# Mutating an antibody Fv against a HicB-like antitoxin

The target is a HicB-like antitoxin domain-containing protein from Candidatus Falkowbacteria.

Target sequence: MENKTFQINLIAEKEGGYTVTVPQLPGCVSYGKTIEEAKRNIQEAVSLHLANVKEHNKRDFKSIINKTVFSTVIEIKESCA

Starting Fv, numbered sequentially along each chain: VH: EVQLVESGGGLVQPGGSLRLSCATSGYSYSLLAMHWMRQAPGKGLEWVAGINRVLGQISYADSVKGRFTISVDKSKNTLYLQMNSLRAEDTAVYYCARPPKKFLDQPYVFFDVWGQGTLVTVSS VL: DIQMTQSPSSLSASVGDRVTITCRASQDVYGYLNWYQQKPGKAPKLLIYYTSRLQSGVPSRFSGSGSGTDYTLTISSLQPEDFATYYCQQSNNYPLTFGAGTKVEIK

Predicted structure:
């Protein structure tokens, strides 16, 4: 059985730890003291969210699971500063 | 291990103002998403306001919109509720509370840590 | 706004009794329904989140069930420390709303 992957964004907090968001699932937001904890916590939040959508809206669930997402980076020249 | 301590309650006349404070200790994430609830003497719980700094969202109950302002001062690890134009029906114990770190946003907003409350009495 | 109607408003029970408290939402809350216990002079304590998930440290005699608009908190065998007021709370929509509470008293 193939697992679905989701992109996450980790934001280091000045006071320590990381907030984590999921661009594909805006309501899923977690925090962890370490990157590993933040990843575990957001996995649980995403899993609960998907379980609810699967139970209550199978069309939306399939749309989420079947969407192909690509991520990349761009370089901006320092001359803009 | 996280503790929330409210302060700033007291007696105030109708039309007056108070600022409630909620000091947080332990992990800094408490200030990422925080809420105020209140409970009038002998009555049930009412949600008052919430702030989510990760999503940049602030929400208020209709009964307090335009009169109350929720805010955070990260340098002091403190949540505030500025209460203006106070009315007799604002008399209550005010609690600050936070959601668990795994579920910081709607629709999962439930509160696993609460402060002990601070009493606000609005009376002539 | 979603109104939460709790029943009963109060009840008297003996130690060992099975206690059932219901909460009805004015519209579907999709299982985003939480339960709290509050003793006099104390802050509320979370018991159950997302309909049926037991918060860490809460005794297994507490259970939750329901779907749609109708939710239930059950205490399978009432203990002396369970005499308190119980509140349901929905988080499907802002504003977050609570039921009016159910006071459980000693018979």
């Amino acid at each position: 059985m193939e697992n679905k992957t989701f992109q996450i964004n980790l934001i280091a907090e000045k006071e320590g730890g990381y907030t984590v968001t999921v661009p594909q699932l805006p309501g899923c937001v977690s925090y962890g003291k370490t990157i590993e904890e933040a990843k575990r916590n957001i996995q649980e939040a995403v899993s609960l969210h998907l379980a609810n959508v699967k139970e209550h809206n199978k069309r939306d669930f399939k749309s989420i699971i079947n969407k192909t997402v690509f991520s990349t980076v761009i370089e901006i020249k320092e001359s803009c500063a | 291990e996280v503790q929330l301590v409210e302060s700033g309650g007291g007696l105030v006349q109708p039309g007056g103002s108070l600022r409630l404070s909620c000091a947080t200790s332990g992990y800094s994430y408490s200030l990422l998403a925080m809420h105020w609830m209140r409970q009038a003497p002998g009555k049930g719980l009412e949600w008052v306001a919430g702030i989510n700094r990760v999503l940049g969202q602030i929400s208020y109950a209709d009964s307090v919109k335009g009169r109350f302002t929720i805010s955070v001062d990260k340098s002091k690890n403190t949540l505030y509720l500025q209460m203006n134009s106070l009315r007799a029906e604002d008399t209550a114990v005010y609690y600050c509370a936070r959601p668990p770190k795994k579920f910081l946003d709607q629709p999962y907003v439930f509160f696993d840590v609460w402060g002990q409350g601070t009493l606000v009495t609005v009376s002539s | 706004d979603i109104q939460m109607t709790q029943s009963p408003s109060s009840l008297s029970a003996s130690v060992g009794d099975r206690v059932t408290i219901t909460c009805r939402a004015s519209q579907d809350v999709y299982g985003y329904l939480n339960w709290y216990q509050q003793k006099p002079g104390k802050a509320p304590k979370l018991l159950i989140y997302y309909t049926s998930r037991l918060q860490s440290g809460v005794p297994s005699r507490f259970s939750g069930s329901g779907s749609g608009t109708d939710y239930t908190l059950t205490i399978s065998s009432l203990q002396p420390e369970d005499f308190a007021t119980y509140y349901c709370q929905q988080s499907n929509n802002y504003p977050l709303t609570f039921g009016a509470g159910t006071k459980v008293e000693i018979k």

All structures and binding effects here come from prediction, not measurement, and are best read as informed guesses.

## Round 1

Heavy-chain L55I and L104P are combined with light-chain Y30W. L55 grazes target V29, and Y30 rests on target H56. L104, in CDR-H3, lies against the target's strand at V29 and S30, making a backbone-to-backbone hydrogen bond with V29.

Computed binding goes down, and the starting design stays. The variant cannot be placed with confidence. Proline lacks the amide hydrogen used in strand pairing, which makes L104P a suspect, but either companion could contribute.

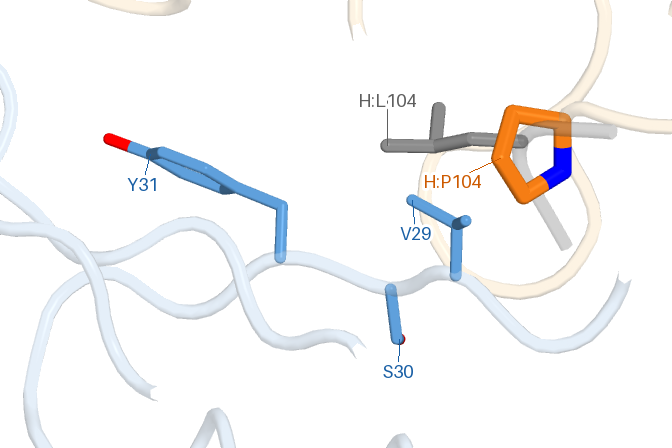
Heavy-chain L104P near target V29, S30 and Y31, with the old side chain gray, the new one orange and target residues blue. In every panel, a dashed line is a polar contact in that particular model; some don't hold up in repeat predictions, and the text doesn't count them.

## Round 2

Light-chain Y50W changes a CDR-L2 tyrosine that packs against L48 and N52 on the target's helix and hydrogen-bonds to N52.

Computed binding goes up sharply, making this the best design so far. The tryptophan covers target L48 and H49, and its broader ring probably buries enough helix surface to outweigh the lost hydrogen bond. Light-chain Y32 replaces heavy-chain Y108 as the hydrogen-bond partner of H49, while heavy-chain D105 and Q106 gain bonds to the target backbone at V29 and G27, respectively.

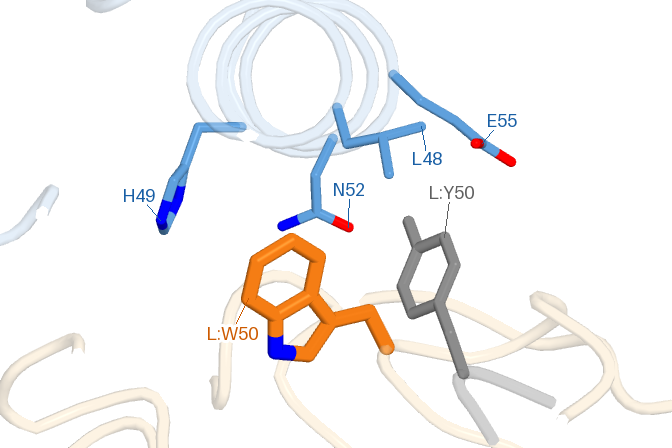
Light-chain Y50W with target L48, H49, N52 and E55.

## Round 3

Heavy-chain D105H and Y108Q both fall in CDR-H3. D105 sits against target G27 and C28 and hydrogen-bonds to the V29 backbone, while Y108 leans on target H49.

Computed binding goes up, and both mutations are kept. H105 retains the C28 contact and the V29 bond, whereas Q108 hardly reaches H49. With no contact gained, the cause is unclear, though removing a charge from a partly buried position may help.

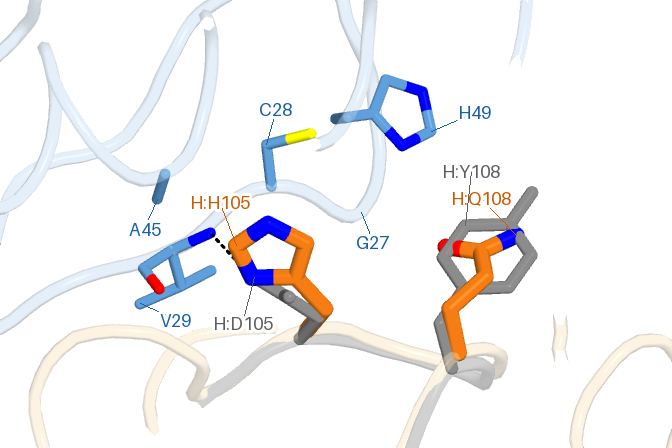
Heavy-chain D105H and Y108Q with target G27, C28, V29, A45 and H49.

## Round 4

Next come heavy-chain K101G, H105M and Q108Y. K101 packs on target Y31, pairs with its backbone and forms a salt bridge with target E37. H105 contacts target C28 and V29, and Q108 skims H49.

Computed binding holds about level, so the mutations are dropped. G101 lets go of the target, but heavy-chain K102 picks up the Y31 backbone bond. M105 packs against target G27, C28 and H49, and Y108 returns to H49. Gains and losses may cancel.

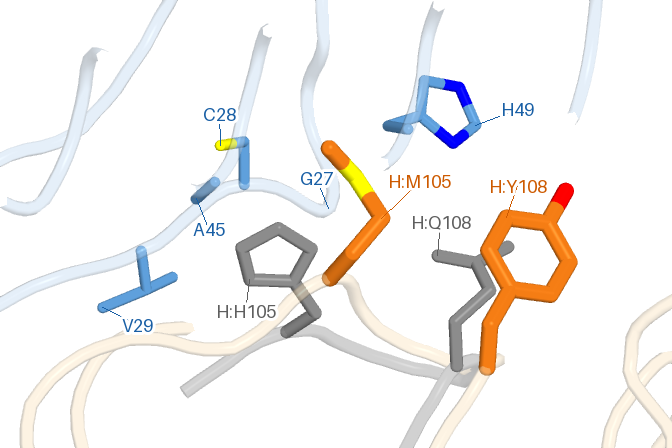
Heavy-chain H105M and Q108Y with target G27, C28, V29, A45 and H49.

## Round 5

Heavy-chain F103Y is paired with light-chain Y30V. F103 sits on target A45 and L48. Y30 packs against target H56 and N57, and its backbone hydrogen-bonds to N52.

The pair sends computed binding down and is discarded. Y103 adds a hydrogen bond to target E44, while V30 keeps N52 and H56 but loses N57. The cost could lie in that lost coverage or in bringing a hydroxyl onto a nonpolar patch.

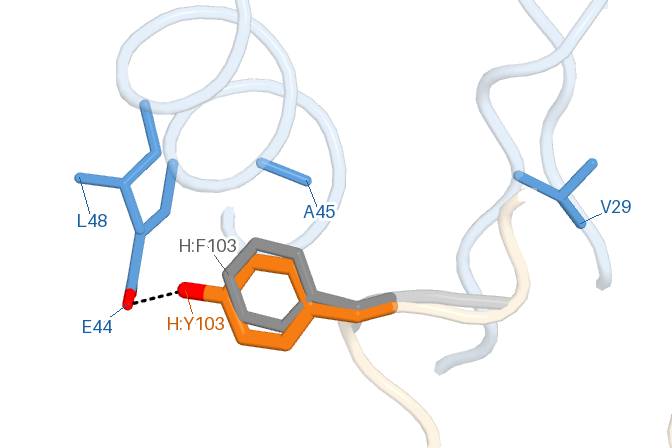
Heavy-chain F103Y with target V29, E44, A45 and L48.

## Round 6

Heavy-chain S28G removes a CDR-H1 side chain that only brushes target E15, G16 and Y31.

Computed binding is essentially unchanged, and serine stays. Glycine makes no lasting contact, suggesting that this peripheral position contributes little.

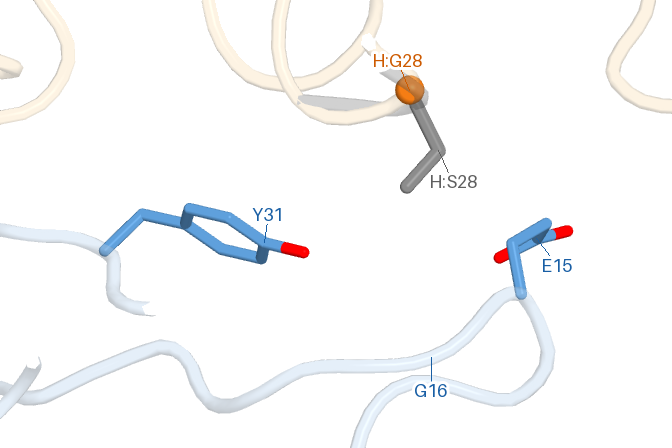
Heavy-chain S28G with target E15, G16 and Y31.

## Round 7

Light-chain G31F puts a ring on a CDR-L1 glycine that lies just within reach of target N52 and H56.

Down goes computed binding, and the mutation is left behind. F31 packs against target E55 and H56, but light-chain Y30 loses target N57 and light-chain W50 loses target H49. The new contacts seem to come at the neighbours' expense.

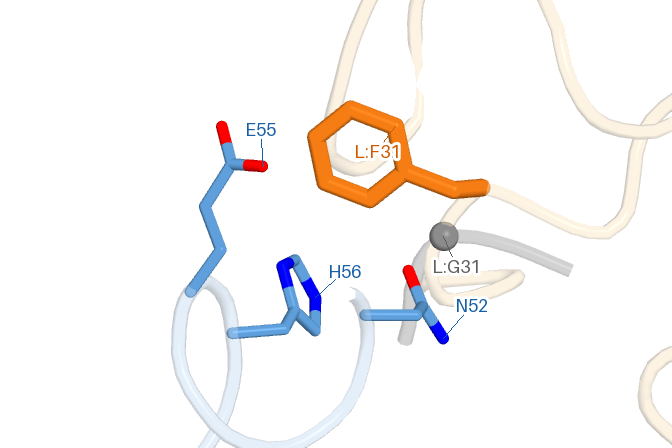
Light-chain G31F with target N52, E55 and H56.

## Round 8

Heavy-chain Y27L and F103M accompany light-chain Y32E. Y27 touches target K33, and F103 covers target A45 and L48. Y32 hydrogen-bonds to target H49 and packs on N52.

Computed binding goes down, so none is retained. L27 falls out of contact, M103 keeps its helix partners, and E32 hydrogen-bonds to N52 but gives up the packing and the H49 bond. Losing aromatic surface is a plausible cause, though no single mutation can be blamed.

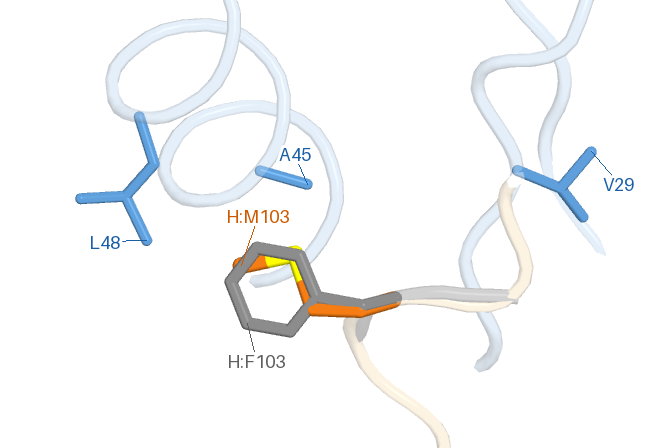
Heavy-chain F103M with target V29, A45 and L48.

## Round 9

Light-chain G31R places a long, positive side chain where glycine skirts target N52 and H56.

Computed binding goes down steeply, and glycine stays. R31 forms a salt bridge with target E55, yet light-chain Y30 and W50 again lose target N57 and H49. An exposed ion pair apparently cannot repay that disturbance.

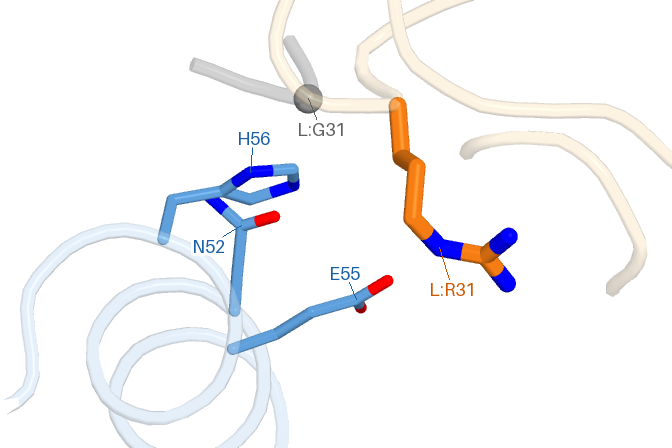
Light-chain G31R with target N52, E55 and H56.

## Round 10

This round joins heavy-chain L32I and F103H with light-chain R53L. L32 packs on target T19 and Y31, F103 on A45 and L48, and R53 on L48.

Computed binding scarcely moves, and the best design so far stands. H103 keeps the phenylalanine's contacts, but I32 loses T19 and L53 draws away from L48. New salt bridges from heavy-chain R53 and K74 to target E13 may compensate.

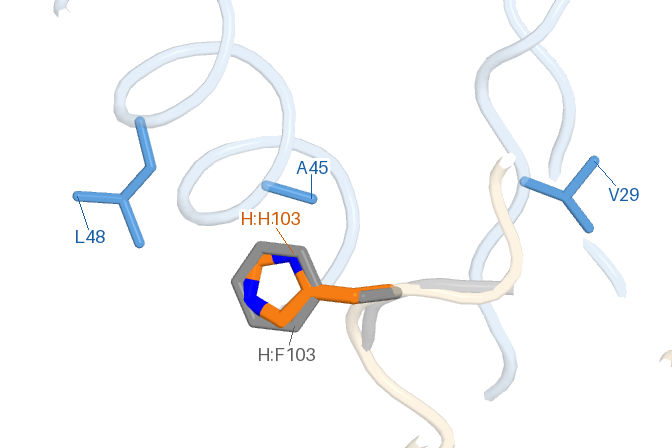
Heavy-chain F103H with target V29, A45 and L48.

## Round 11

Heavy-chain Y29V comes with light-chain Y30G and G31N. Y29 rests on target Y31. Y30 engages target N52, H56 and N57, with G31 just beside N52 and H56.

The result is a large step down in computed binding, and all are rejected. No reliable pose emerges. Removing both rings and replacing the glycine could each hurt, and their effects cannot be separated.

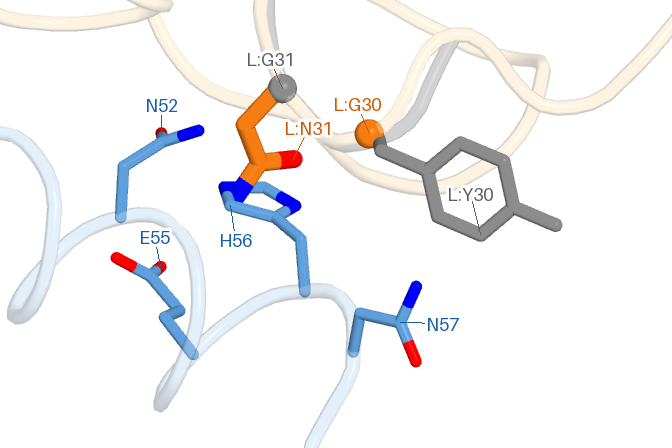
Light-chain Y30G and G31N, overlaid on the earlier design's pose, with target N52, E55, H56 and N57.

## Round 12

The mutations are heavy-chain S28T, K101E and Q106S. S28 grazes the target around E15. K101 packs and backbone-pairs with target Y31 and bridges to E37, while Q106 makes a backbone bond with target G27.

Computed binding goes up, and this becomes the best design so far. E101 and S106 preserve the backbone bonds, while the E37 salt bridge disappears and T28 makes no stable contact. Heavy-chain F103 gains target E44, heavy-chain L104 gains target S30, and heavy-chain H105 shifts its hydrogen bond from the target's V29 backbone to that of A45. CDR-H3 may be better seated, although the responsible mutation is unknown.

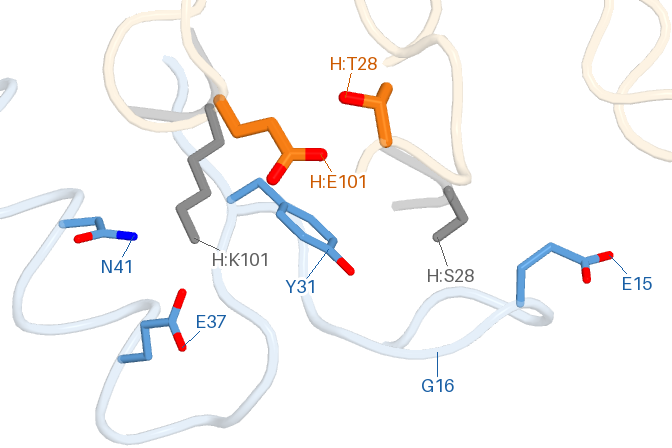
Heavy-chain K101E and S28T with target E15, G16, Y31, E37 and N41.

## Round 13

Light-chain G31S and R53K alter the glycine near target N52 and H56 and the arginine lying on target L48.

Computed binding goes down a long way, and neither is adopted. S31 hydrogen-bonds to H56, but K53 barely reaches L48. Heavy-chain F103 loses target E44 and heavy-chain H105 loses target A45, hinting that a light-chain change can unseat CDR-H3.

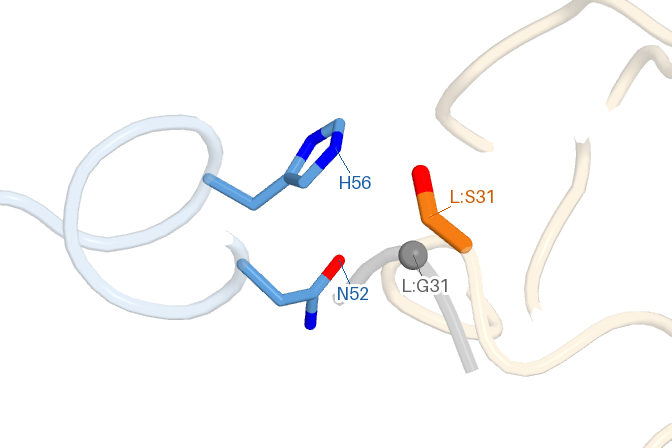
Light-chain G31S with target N52 and H56.

## Round 14

Heavy-chain L32F and F103R are tested with the light-chain framework mutation Y49I. L32 contacts target T19 and Y31, F103 spans target E44, A45 and L48, and Y49 packs on L48.

With computed binding down, the set is abandoned. F32 trades T19 for target E13, R103 holds only L48, and I49 nearly loses it. Heavy-chain H105 also loses its bond to target A45. Thinner packing on the helix is a likely contributor.

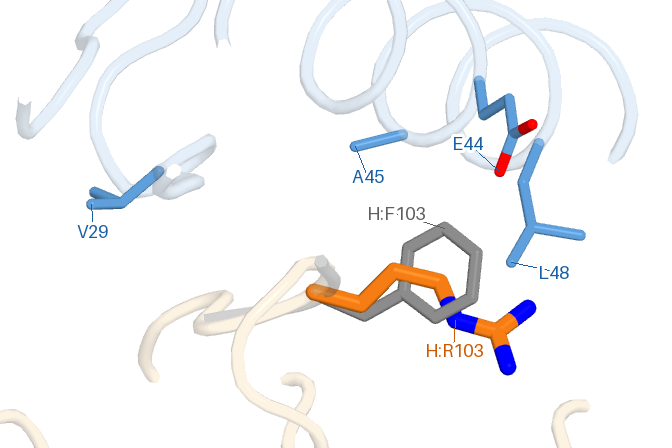
Heavy-chain F103R with target V29, E44, A45 and L48.

## Round 15

Light-chain G31A adds just a methyl group to the glycine beside target N52 and H56.

Computed binding goes down heavily, so glycine remains. A31 packs on H56, but heavy-chain F103 and H105 again lose target E44 and A45. Since the much larger phenylalanine also hurts, though less, bulk alone is a poor explanation. The loop may need a backbone conformation that glycine adopts most easily.

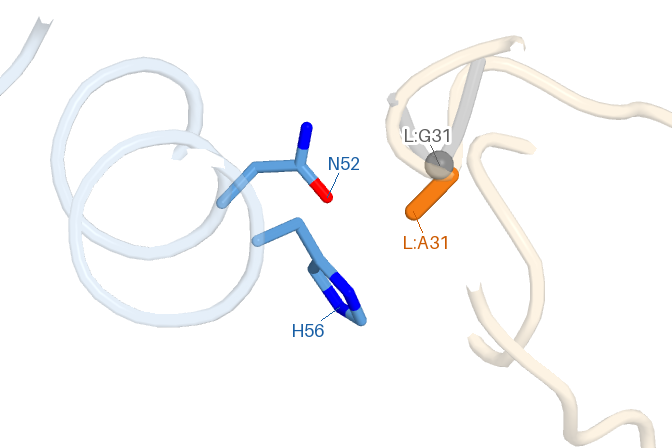
Light-chain G31A with target N52 and H56.

## The best design

The round 12 design is best overall, carrying light-chain Y50W and heavy-chain S28T, K101E, D105H, Q106S and Y108Q. Its computed binding is far above the starting design's, and its interface is predicted with moderate confidence.

Final sequence: VH: EVQLVESGGGLVQPGGSLRLSCATSGYTYSLLAMHWMRQAPGKGLEWVAGINRVLGQISYADSVKGRFTISVDKSKNTLYLQMNSLRAEDTAVYYCARPPEKFLHSPQVFFDVWGQGTLVTVSS VL: DIQMTQSPSSLSASVGDRVTITCRASQDVYGYLNWYQQKPGKAPKLLIYWTSRLQSGVPSRFSGSGSGTDYTLTISSLQPEDFATYYCQQSNNYPLTFGAGTKVEIK

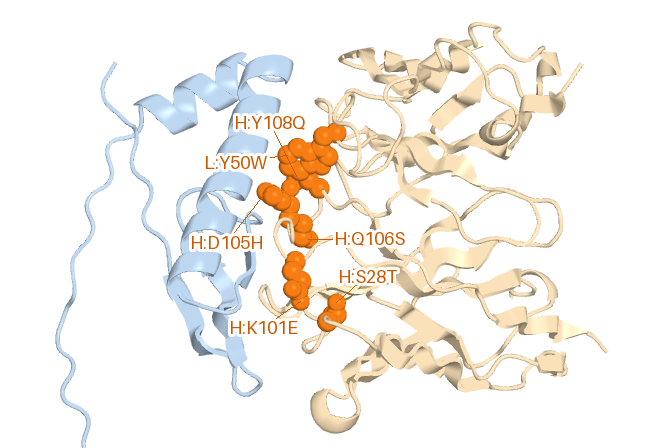
The final complex, with the target pale blue, the binder pale orange and side chains that differ from the start as orange spheres.

## What this target wants

Along the target's G27–Y31 stretch, the predictions favor backbone hydrogen bonds from heavy-chain 101, 102, 104 and 106. Side chains can vary at 101 and 106, and the salt bridge to target E37 appears dispensable. Heavy-chain K102 keeps its salt bridge to target E44, while heavy-chain L32, V54 and L55 supply nonpolar packing around target T19, V29 and Y31. Proline at heavy-chain 104 looks risky.

On the target's helix, the predictions favor rings. Light-chain W50 over L48, H49 and N52 is the clearest single gain. Light-chain Y30, Y32 and Y49 and heavy-chain F103 and H105 also cover this helix, though evidence for them comes only from combined mutations.

Above all, the predictions favor keeping glycine at light-chain 31. Every variant replacing it lowers computed binding, even when it adds a salt bridge or hydrogen bond, so new contacts that disturb the existing packing are best avoided.